# Substitutions in a minibinder against a bacterial pleckstrin homology domain protein

Target, a pleckstrin homology domain-containing protein from Microbacteriaceae: MSNRNTLVIDGDLLRVRPRGLDRFWCFRRELAVPLASISEVRVLPKKGVARGLRTLGLDLGFKISGTYYAEGSVNFWNYRAAGPLLAITLAPAQEGFTHLFLSVGDPEELRERIEKARAARR

Starting binder, 63 residues: SQQKEDEIEDVLLDAKELIRDAEQFIKDNAGTENGPAVAKKMTGAMIMVAIATKIEVTKILNQ

Predicted starting complex, target first:
Amino acid sequence: MSNRNTLVIDGDLLRVRPRGLDRFWCFRRELAVPLASISEVRVLPKKGVARGLRTLGLDLGFKISGTYYAEGSVNFWNYRAAGPLLAITLAPAQEGFTHLFLSVGDPEELRERIEKARAARR
Amino acid sequence: SQQKEDEIEDVLLDAKELIRDAEQFIKDNAGTENGPAVAKKMTGAMIMVAIATKIEVTKILNQ
């Protein structure tokens, strides 16, 4: 499982930190979103997610990093094949992003940690 | 500093892996109808990785 993002739960925030060169493709060292803005966290196969049109970043099929537009929303991608991705939905959008699609080391474990943290803050 | 060297090594390892994956993708598509287009796209990506690597290393050295 590709671990392309470090996710840290820091008080009321989820901090998403692209690793290595992904800072370049994602144009940032960190994206921080309030836990309260997270409306859904899912683990999805990559083929189950419409990537859309690249606005900025790197798209090689097996590697999708940057800012993408699909179905009326602007979404953050940092994905490296193979395997499922962690899909985080934001309501309201944060920094313009509605969805985050992330390669992480253990997507199911992180989904559970995020859900626990959200429940604790309800 | 050791922290900067570690960050640079992380960038270099990522770049190496990306180049290896791009090379493998060329190989997997060689002999197919899409082979030449894939080779062009992947070779361009390798050039972009080299550029991105230099930029990121420069940022690390200047922090």

The target site combines a hydrophobic surface (Leu21, Phe24, Trp25, Leu58, Leu60, Phe62) with basic residues (Arg4, Arg19, Arg23, Arg29, Lys63, Arg80). The binder meets it with two helices: helix 1 supplies the salt bridges and some nonpolar contacts, while helix 2 mostly lies against hydrophobic side chains.

Nothing here has been assayed; all structures and effects on binding are model predictions. Each candidate is built on the reference, the best design up to that point, and compared with it. Substituted residues always belong to the binder.

## 1. Asp10→Lys/Asp14→Glu

On helix 1, Asp10 hydrogen-bonds to the backbone of target Gly20. Asp14 forms salt bridges with target Arg4 and Arg80 and hydrogen-bonds to the backbone of target Leu21. Where Asp10→Lys/Asp14→Glu is made, predicted affinity falls sharply.

The model cannot place this candidate reliably. Lysine brings positive charge toward an arginine-rich surface and glutamate may overreach a short backbone hydrogen bond, so either could be responsible.

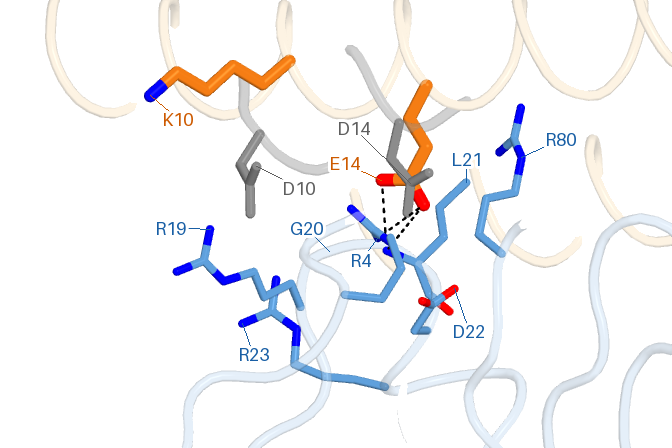
Asp10→Lys/Asp14→Glu near target Arg4, Gly20, Leu21 and Arg80, with old side chains gray, new ones orange and target residues blue. In every panel, a dashed line is a polar contact in that particular model; a bond that most other predictions lack is treated as absent in the text.

## 2. Leu18→Phe

Leu18, midway along helix 1, rests against target Lys63 and Arg80. Grafting Leu18→Phe onto the reference greatly loosens its predicted grip.

No dependable binding mode emerges. This lone substitution keeps the position hydrophobic, which suggests that the trouble is the size or rigid shape of the ring.

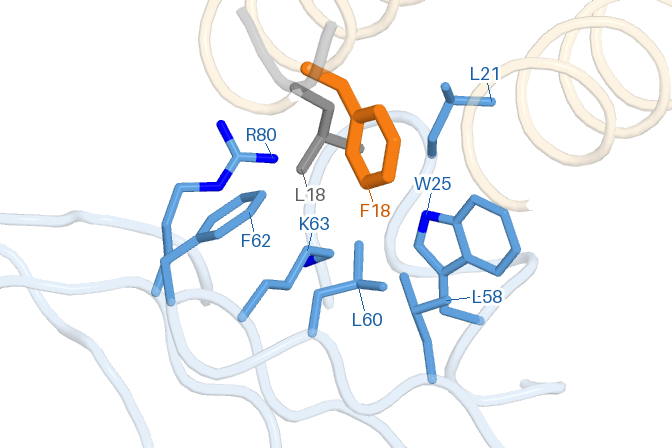
Leu18→Phe among target Trp25, Phe62, Lys63 and Arg80.

## 3. Leu18→Tyr/Glu56→Ile

Leu18 lies against target Lys63 and Arg80, and Glu56, on helix 2, against target Leu21 and Phe24. The Leu18→Tyr/Glu56→Ile variant, modelled with the target, is seemingly a much weaker binder.

Its placement is uncertain. Tyrosine plausibly shares phenylalanine's difficulty at position 18, though the loss of the acid at 56 may also count.

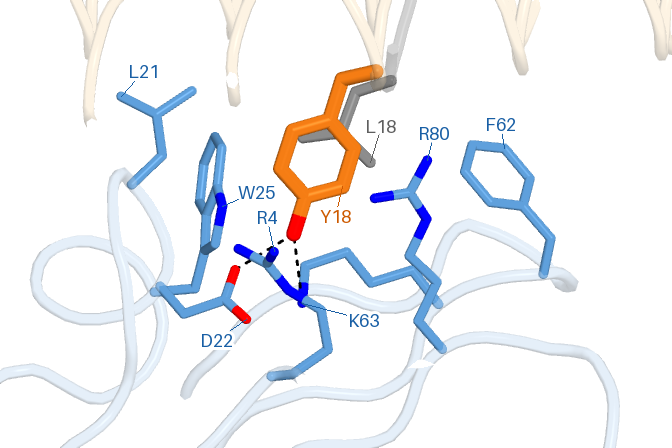
Leu18→Tyr with target Trp25, Phe62, Lys63 and Arg80.

## 4. Ala52→Tyr/Glu56→Gln

On helix 2, Ala52 sits against target Phe24 and Trp25, and Glu56 against target Leu21 and Phe24. Predicted engagement of the target by the Ala52→Tyr/Glu56→Gln variant wanes steeply.

The model finds no convincing complex. Where a methyl group already reaches the target's rings, tyrosine probably has too little room, but neutralizing Glu56 is a possible second cause.

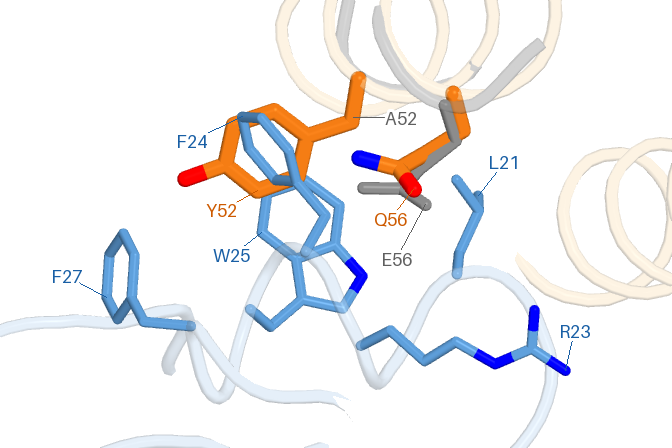
Ala52→Tyr/Glu56→Gln laid onto the reference pose, beside target Leu21, Arg23, Phe24 and Trp25.

## 5. Ala22→Met

Ala22, on helix 1, only grazes target Phe62. In the model, Ala22→Met seems favorable to binding.

Met22 reaches target Leu60, while binder Lys41 gives up its contact with that leucine. A long, flexible, nonpolar side chain likely covers this hydrophobic spot in a way alanine cannot. This candidate becomes the reference.

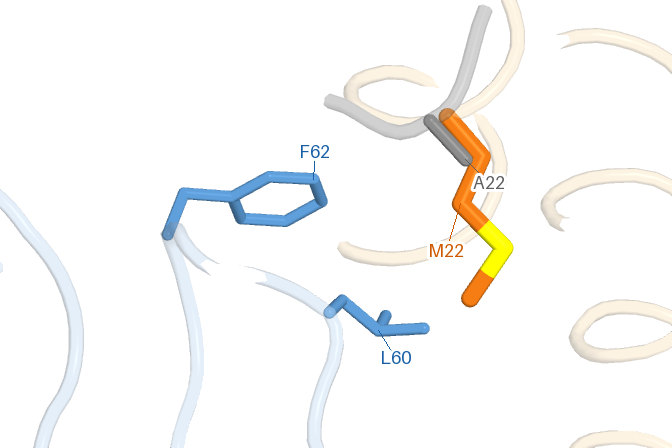
Ala22→Met with target Leu60 and Phe62.

## 6. Glu56→Arg

Glu56 leans on target Leu21 and Phe24. With Glu56→Arg, predicted binding comes out far weaker than for the reference.

Arg56 loses those contacts and sits near target Arg23 and Arg29. Repulsion between like charges is the likely cause, perhaps compounded by the lost packing. The glutamate may matter for its charge even without a salt bridge.

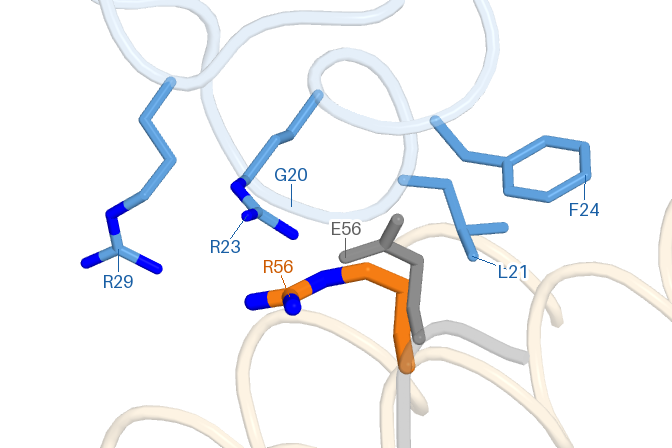
Glu56→Arg with target Leu21, Arg23, Phe24 and Arg29.

## 7. Ala52→Ile/Gln63→Glu

Ala52 contacts target Phe24 and Trp25, while Gln63, the binder's last residue, just brushes target Arg29. Where Ala52→Ile/Gln63→Glu is made, computed affinity drops a long way.

No trustworthy pose results. An acid near an arginine looks harmless, so suspicion falls on crowding by the branched isoleucine, although the pair does not separate the two effects.

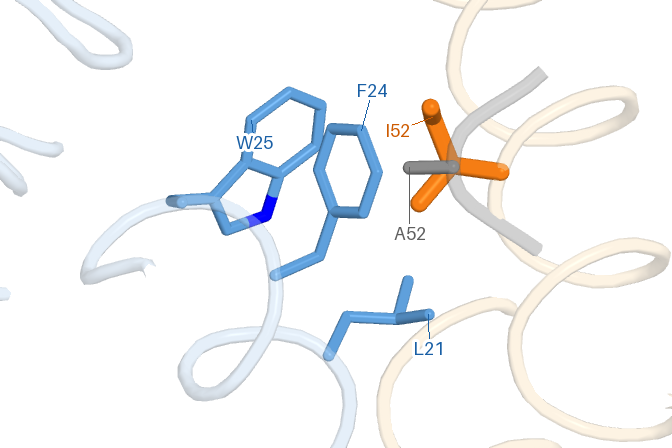
Ala52→Ile with target Leu21, Phe24 and Trp25.

## 8. Asp21→Glu

Binder Asp21, on helix 1, touches target Phe62 and forms a salt bridge with target Arg80. Grafting Asp21→Glu onto the reference loosens its modelled grip.

Glu21 keeps both interactions, and binder Leu18 even gains contact with those same target residues. The contacts do not explain the loss; possibly the longer acid pays more to be held in place.

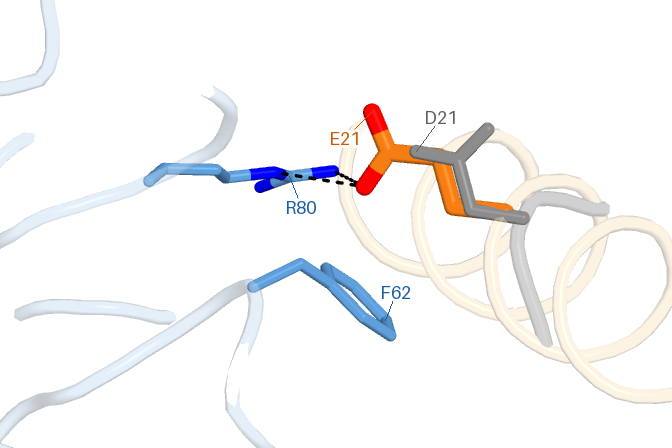
Asp21→Glu with target Phe62 and Arg80.

## 9. Glu17→Asp/Met22→His

On helix 1, Glu17 has marginal contact with target Arg80, and Met22 covers target Leu60. The modelled Glu17→Asp/Met22→His variant appears to be a far weaker binder.

It has no well-defined pose. Histidine is a stiffer, more polar partner for a leucine, and aspartate supports a helix less well than glutamate; both may contribute.

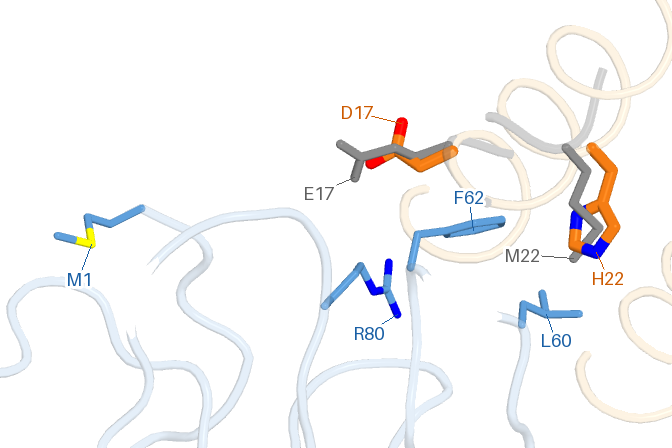
Glu17→Asp/Met22→His with target Leu60, Phe62 and Arg80.

## 10. Asp10→Glu/Val49→Thr

In the reference, Asp10 hydrogen-bonds to the backbone of target Gly20 and pairs with target Arg23. Val49, on helix 2, lies against target Trp25. Computed engagement of the target by the Asp10→Glu/Val49→Thr variant intensifies.

Glu10 bridges target Arg19 and Arg23 and rests on Gly20. Thr49 only skims target Leu21 and Trp25, while binder Leu18 gains contact with that tryptophan. The acid's longer reach is a plausible reason, but neither substitution is tested alone. Both enter the reference.

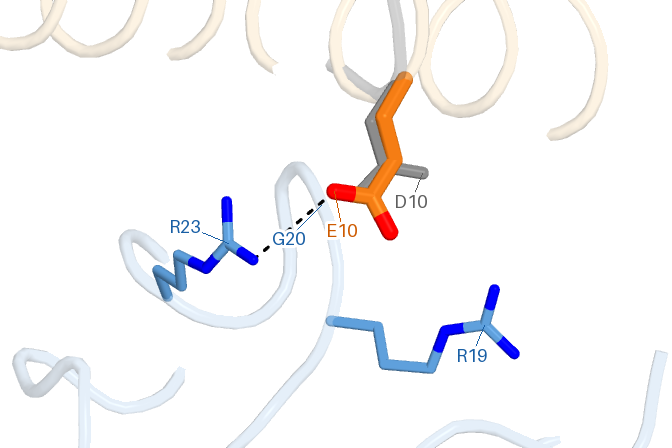
Asp10→Glu with target Arg19, Gly20 and Arg23.

## 11. Leu18→Ile/Met22→Gln

Leu18 now nestles among target Trp25, Phe62 and Lys63, and Met22 lies on target Leu60. It seems from the prediction that Leu18→Ile/Met22→Gln is strongly unfavorable to binding.

Ile18 retains only target Lys63, and Gln22 still meets Leu60. Binder Met48 loses target Trp25, and binder Glu56 loses target Leu21 and Phe24. Isoleucine's branching near the backbone may shift how the helices seat, and glutamine offers Leu60 a more polar surface.

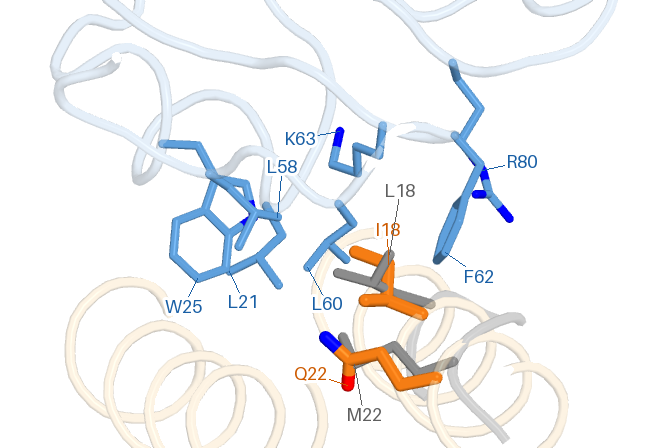
Leu18→Ile/Met22→Gln with target Trp25, Leu60, Phe62 and Lys63.

## 12. Leu18→Phe/Lys41→Val

Leu18 contacts target Trp25, Phe62 and Lys63. Lys41, on helix 2, hydrogen-bonds to the backbone of target Asp59. With Leu18→Phe/Lys41→Val, modelled binding comes out much weaker than for the reference.

Phe18 spreads further, reaching target Leu58, Leu60 and Arg80 as well, but binder Asp21 loses its Phe62 contact and its salt bridge to Arg80. Val41 cannot make the hydrogen bond and hardly reaches target Leu60. As in candidate 2, the ring may be too bulky, here gaining contacts at a neighbor's expense.

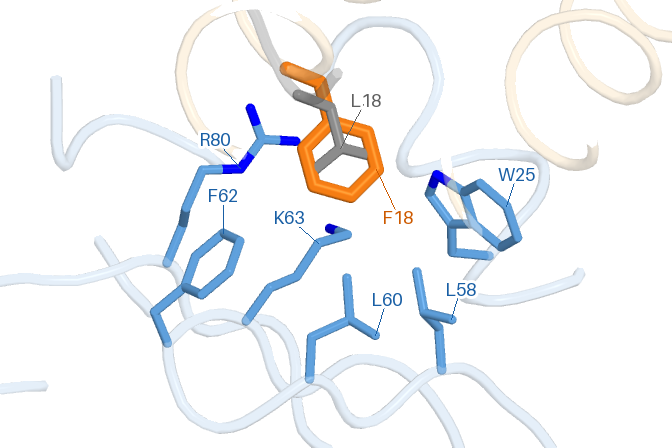
Leu18→Phe with target Trp25, Leu58, Leu60, Phe62, Lys63 and Arg80.

## 13. Phe25→Val/Ala52→Gly

Binder Phe25, on helix 1, lies against target Phe62, and Ala52 against target Phe24 and Trp25. Where Phe25→Val/Ala52→Gly is made, predicted affinity climbs.

Val25 keeps the Phe62 contact, while Gly52 has only faint contact with target Leu21 and Phe24. Binder Ala45 now meets target Leu60, and Glu56 trades target Leu21 for Arg23. Binder Glu10 loses its bridge to Arg23, and Ile55 its contact with Phe24.

Less bulk may let the helices settle better, which fits the results with larger residues at 52, but the gain belongs to the pair. Both are carried into the reference.

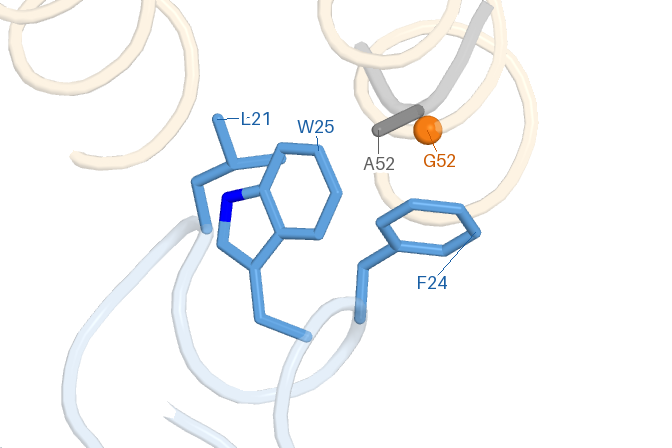
Ala52→Gly with target Leu21, Phe24 and Trp25.

## 14. Asp14→Ile/Gln63→Tyr

Asp14 pairs with target Arg4 and both touches target Leu21 and hydrogen-bonds to its backbone. Gln63 is at the fringe of target Arg29. Grafting Asp14→Ile/Gln63→Tyr onto the reference weakens its predicted hold.

Ile14 lies against target Arg4 and Arg19, Tyr63 hydrogen-bonds to Arg29, and binder Glu17 picks up a salt bridge to Arg4. These additions apparently do not make up for the polar interactions of Asp14.

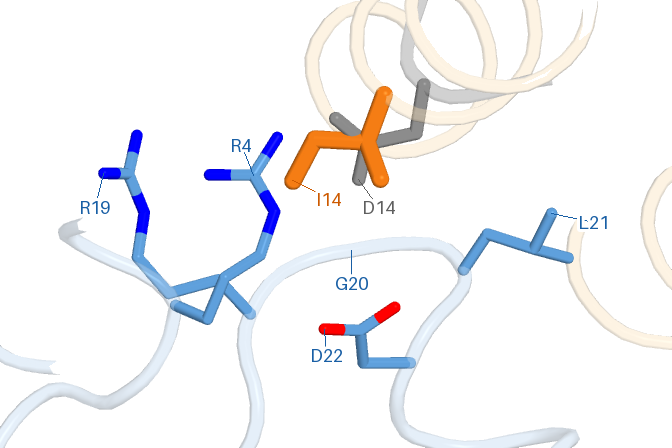
Asp14→Ile with target Arg4, Arg19 and Leu21.

## 15. Asp14→Glu/Lys41→Glu

Asp14 holds target Arg4 and the Leu21 backbone, and Lys41 holds the backbone of target Asp59. Modelled in complex, the Asp14→Glu/Lys41→Glu variant is seemingly a weaker binder.

Glu14 preserves the aspartate's interactions and adds a bridge to target Lys63, though it lies near the like charge of target Asp22. Glu41 loses the hydrogen bond, binder Glu7 parts from target Arg29, and Ala45 from target Leu60. Replacing a hydrogen-bond donor with an acid beside Asp59 is a likely cost, but Glu14 is not cleared.

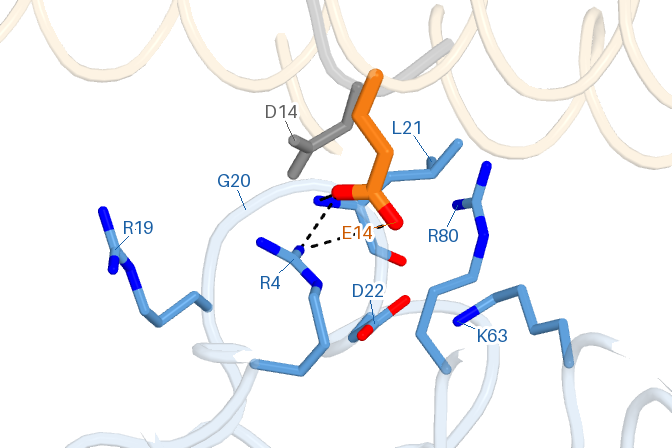
Asp14→Glu with target Arg4, Leu21, Asp22 and Lys63.

## 16. Glu56→Asn/Gln63→Asn

Glu56 rests against target Arg23 and Phe24, and Gln63 grazes target Arg29. Predicted engagement of the target by the Glu56→Asn/Gln63→Asn variant wanes.

Asn56 only skirts the target and Asn63 makes no lasting contact, although binder Glu7 gains a bridge to Arg23. Since Gln63 contributes little contact, the lost length and charge at 56 are the likelier cause.

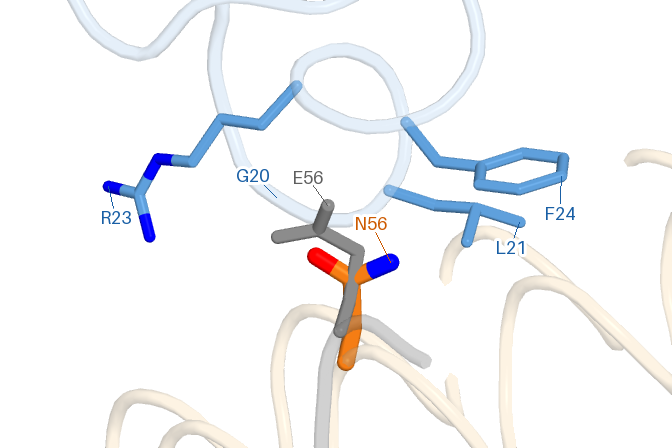
Glu56→Asn with target Leu21, Arg23 and Phe24.

## 17. Met42→Phe

Met42, on helix 2, contacts target Leu60. In the prediction, Met42→Phe seems inconsequential for binding.

Phe42 meets the same leucine. Binder Ile55 regains target Phe24, while Glu7 loses its bridge to target Arg29. This position apparently accepts either large hydrophobic side chain, and the reference keeps methionine.

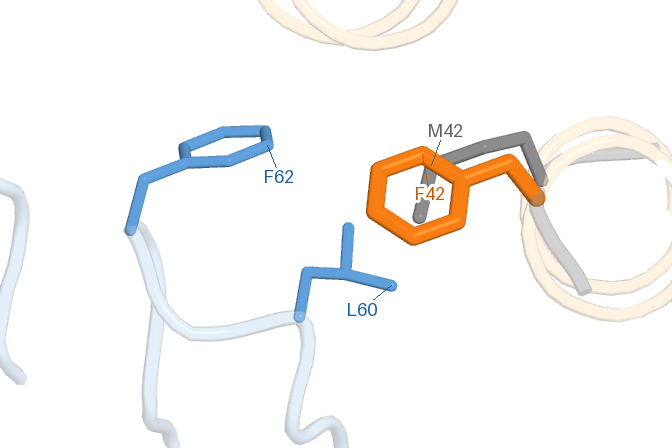
Met42→Phe with target Leu60 and Phe62.

## 18. Glu7→Ile/Leu18→Glu

Glu7, early in helix 1, forms a salt bridge with target Arg29, and Leu18 sits among target Trp25, Phe62 and Lys63. With Glu7→Ile/Leu18→Glu, computed binding comes out weaker than for the reference.

Ile7 gives up the bridge and only brushes target Arg23. Glu18 pairs with target Lys63 and hydrogen-bonds to Trp25, but loses Phe62 and approaches target Asp22. Either the missing bridge or a charge in this largely nonpolar spot could outweigh the new bonds.

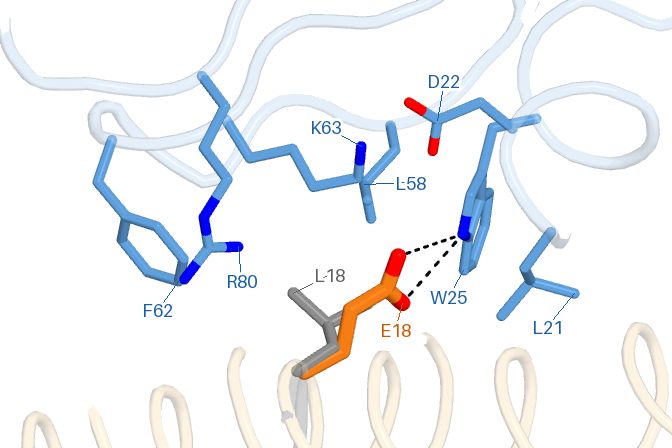
Leu18→Glu with target Asp22, Trp25, Phe62 and Lys63.

## Final design and what the target wants

The best design is candidate 13, which carries Asp10→Glu/Ala22→Met/Phe25→Val/Val49→Thr/Ala52→Gly. It is predicted to bind far better than the starting design, with a confidently modelled interface.

Final sequence: SQQKEDEIEEVLLDAKELIRDMEQVIKDNAGTENGPAVAKKMTGAMIMTAIGTKIEVTKILNQ

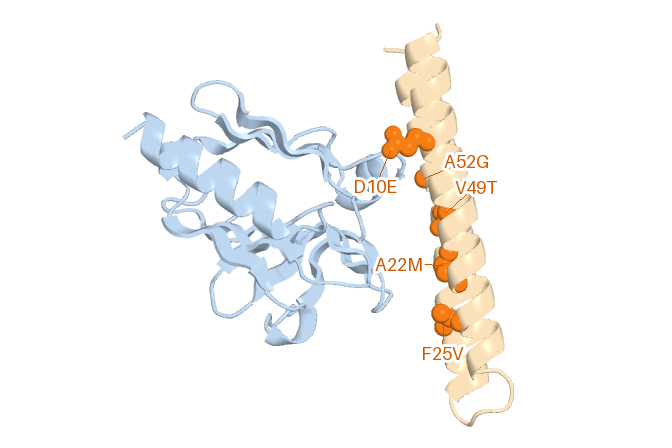
The final complex, target in pale blue and binder in pale orange, with side chains that differ from the start as orange spheres.

The predictions favor acids along helix 1 facing the target's arginines: binder Glu7 to Arg29, Glu10 to Arg19, Asp14 to Arg4 and Asp21 to Arg80. Length matters too, with aspartate preferred over glutamate at 21. On helix 2, they favor keeping Glu56 beside target Arg23 and Phe24, and Lys41 as a donor to the target Asp59 backbone.

The target's hydrophobic surface appears to want a well-shaped fit more than added bulk. Binder Leu18 sits among target Trp25, Phe62 and Lys63, and every candidate that replaces it is predicted to bind less well. Met22, the only gain traced to a single substitution, covers target Leu60 together with Ala45 and Met42, where phenylalanine serves about equally. Binder Val11 meets target Leu21, Val25 meets Phe62, and Met48 meets Phe24 and Trp25.

The clearest things to avoid, by these predictions, are phenylalanine at 18 and arginine at 56. Paired substitutions also argue, less firmly, against anything larger than alanine at 52, polar residues at 22, lysine at 10, and giving up Asp14 or Lys41.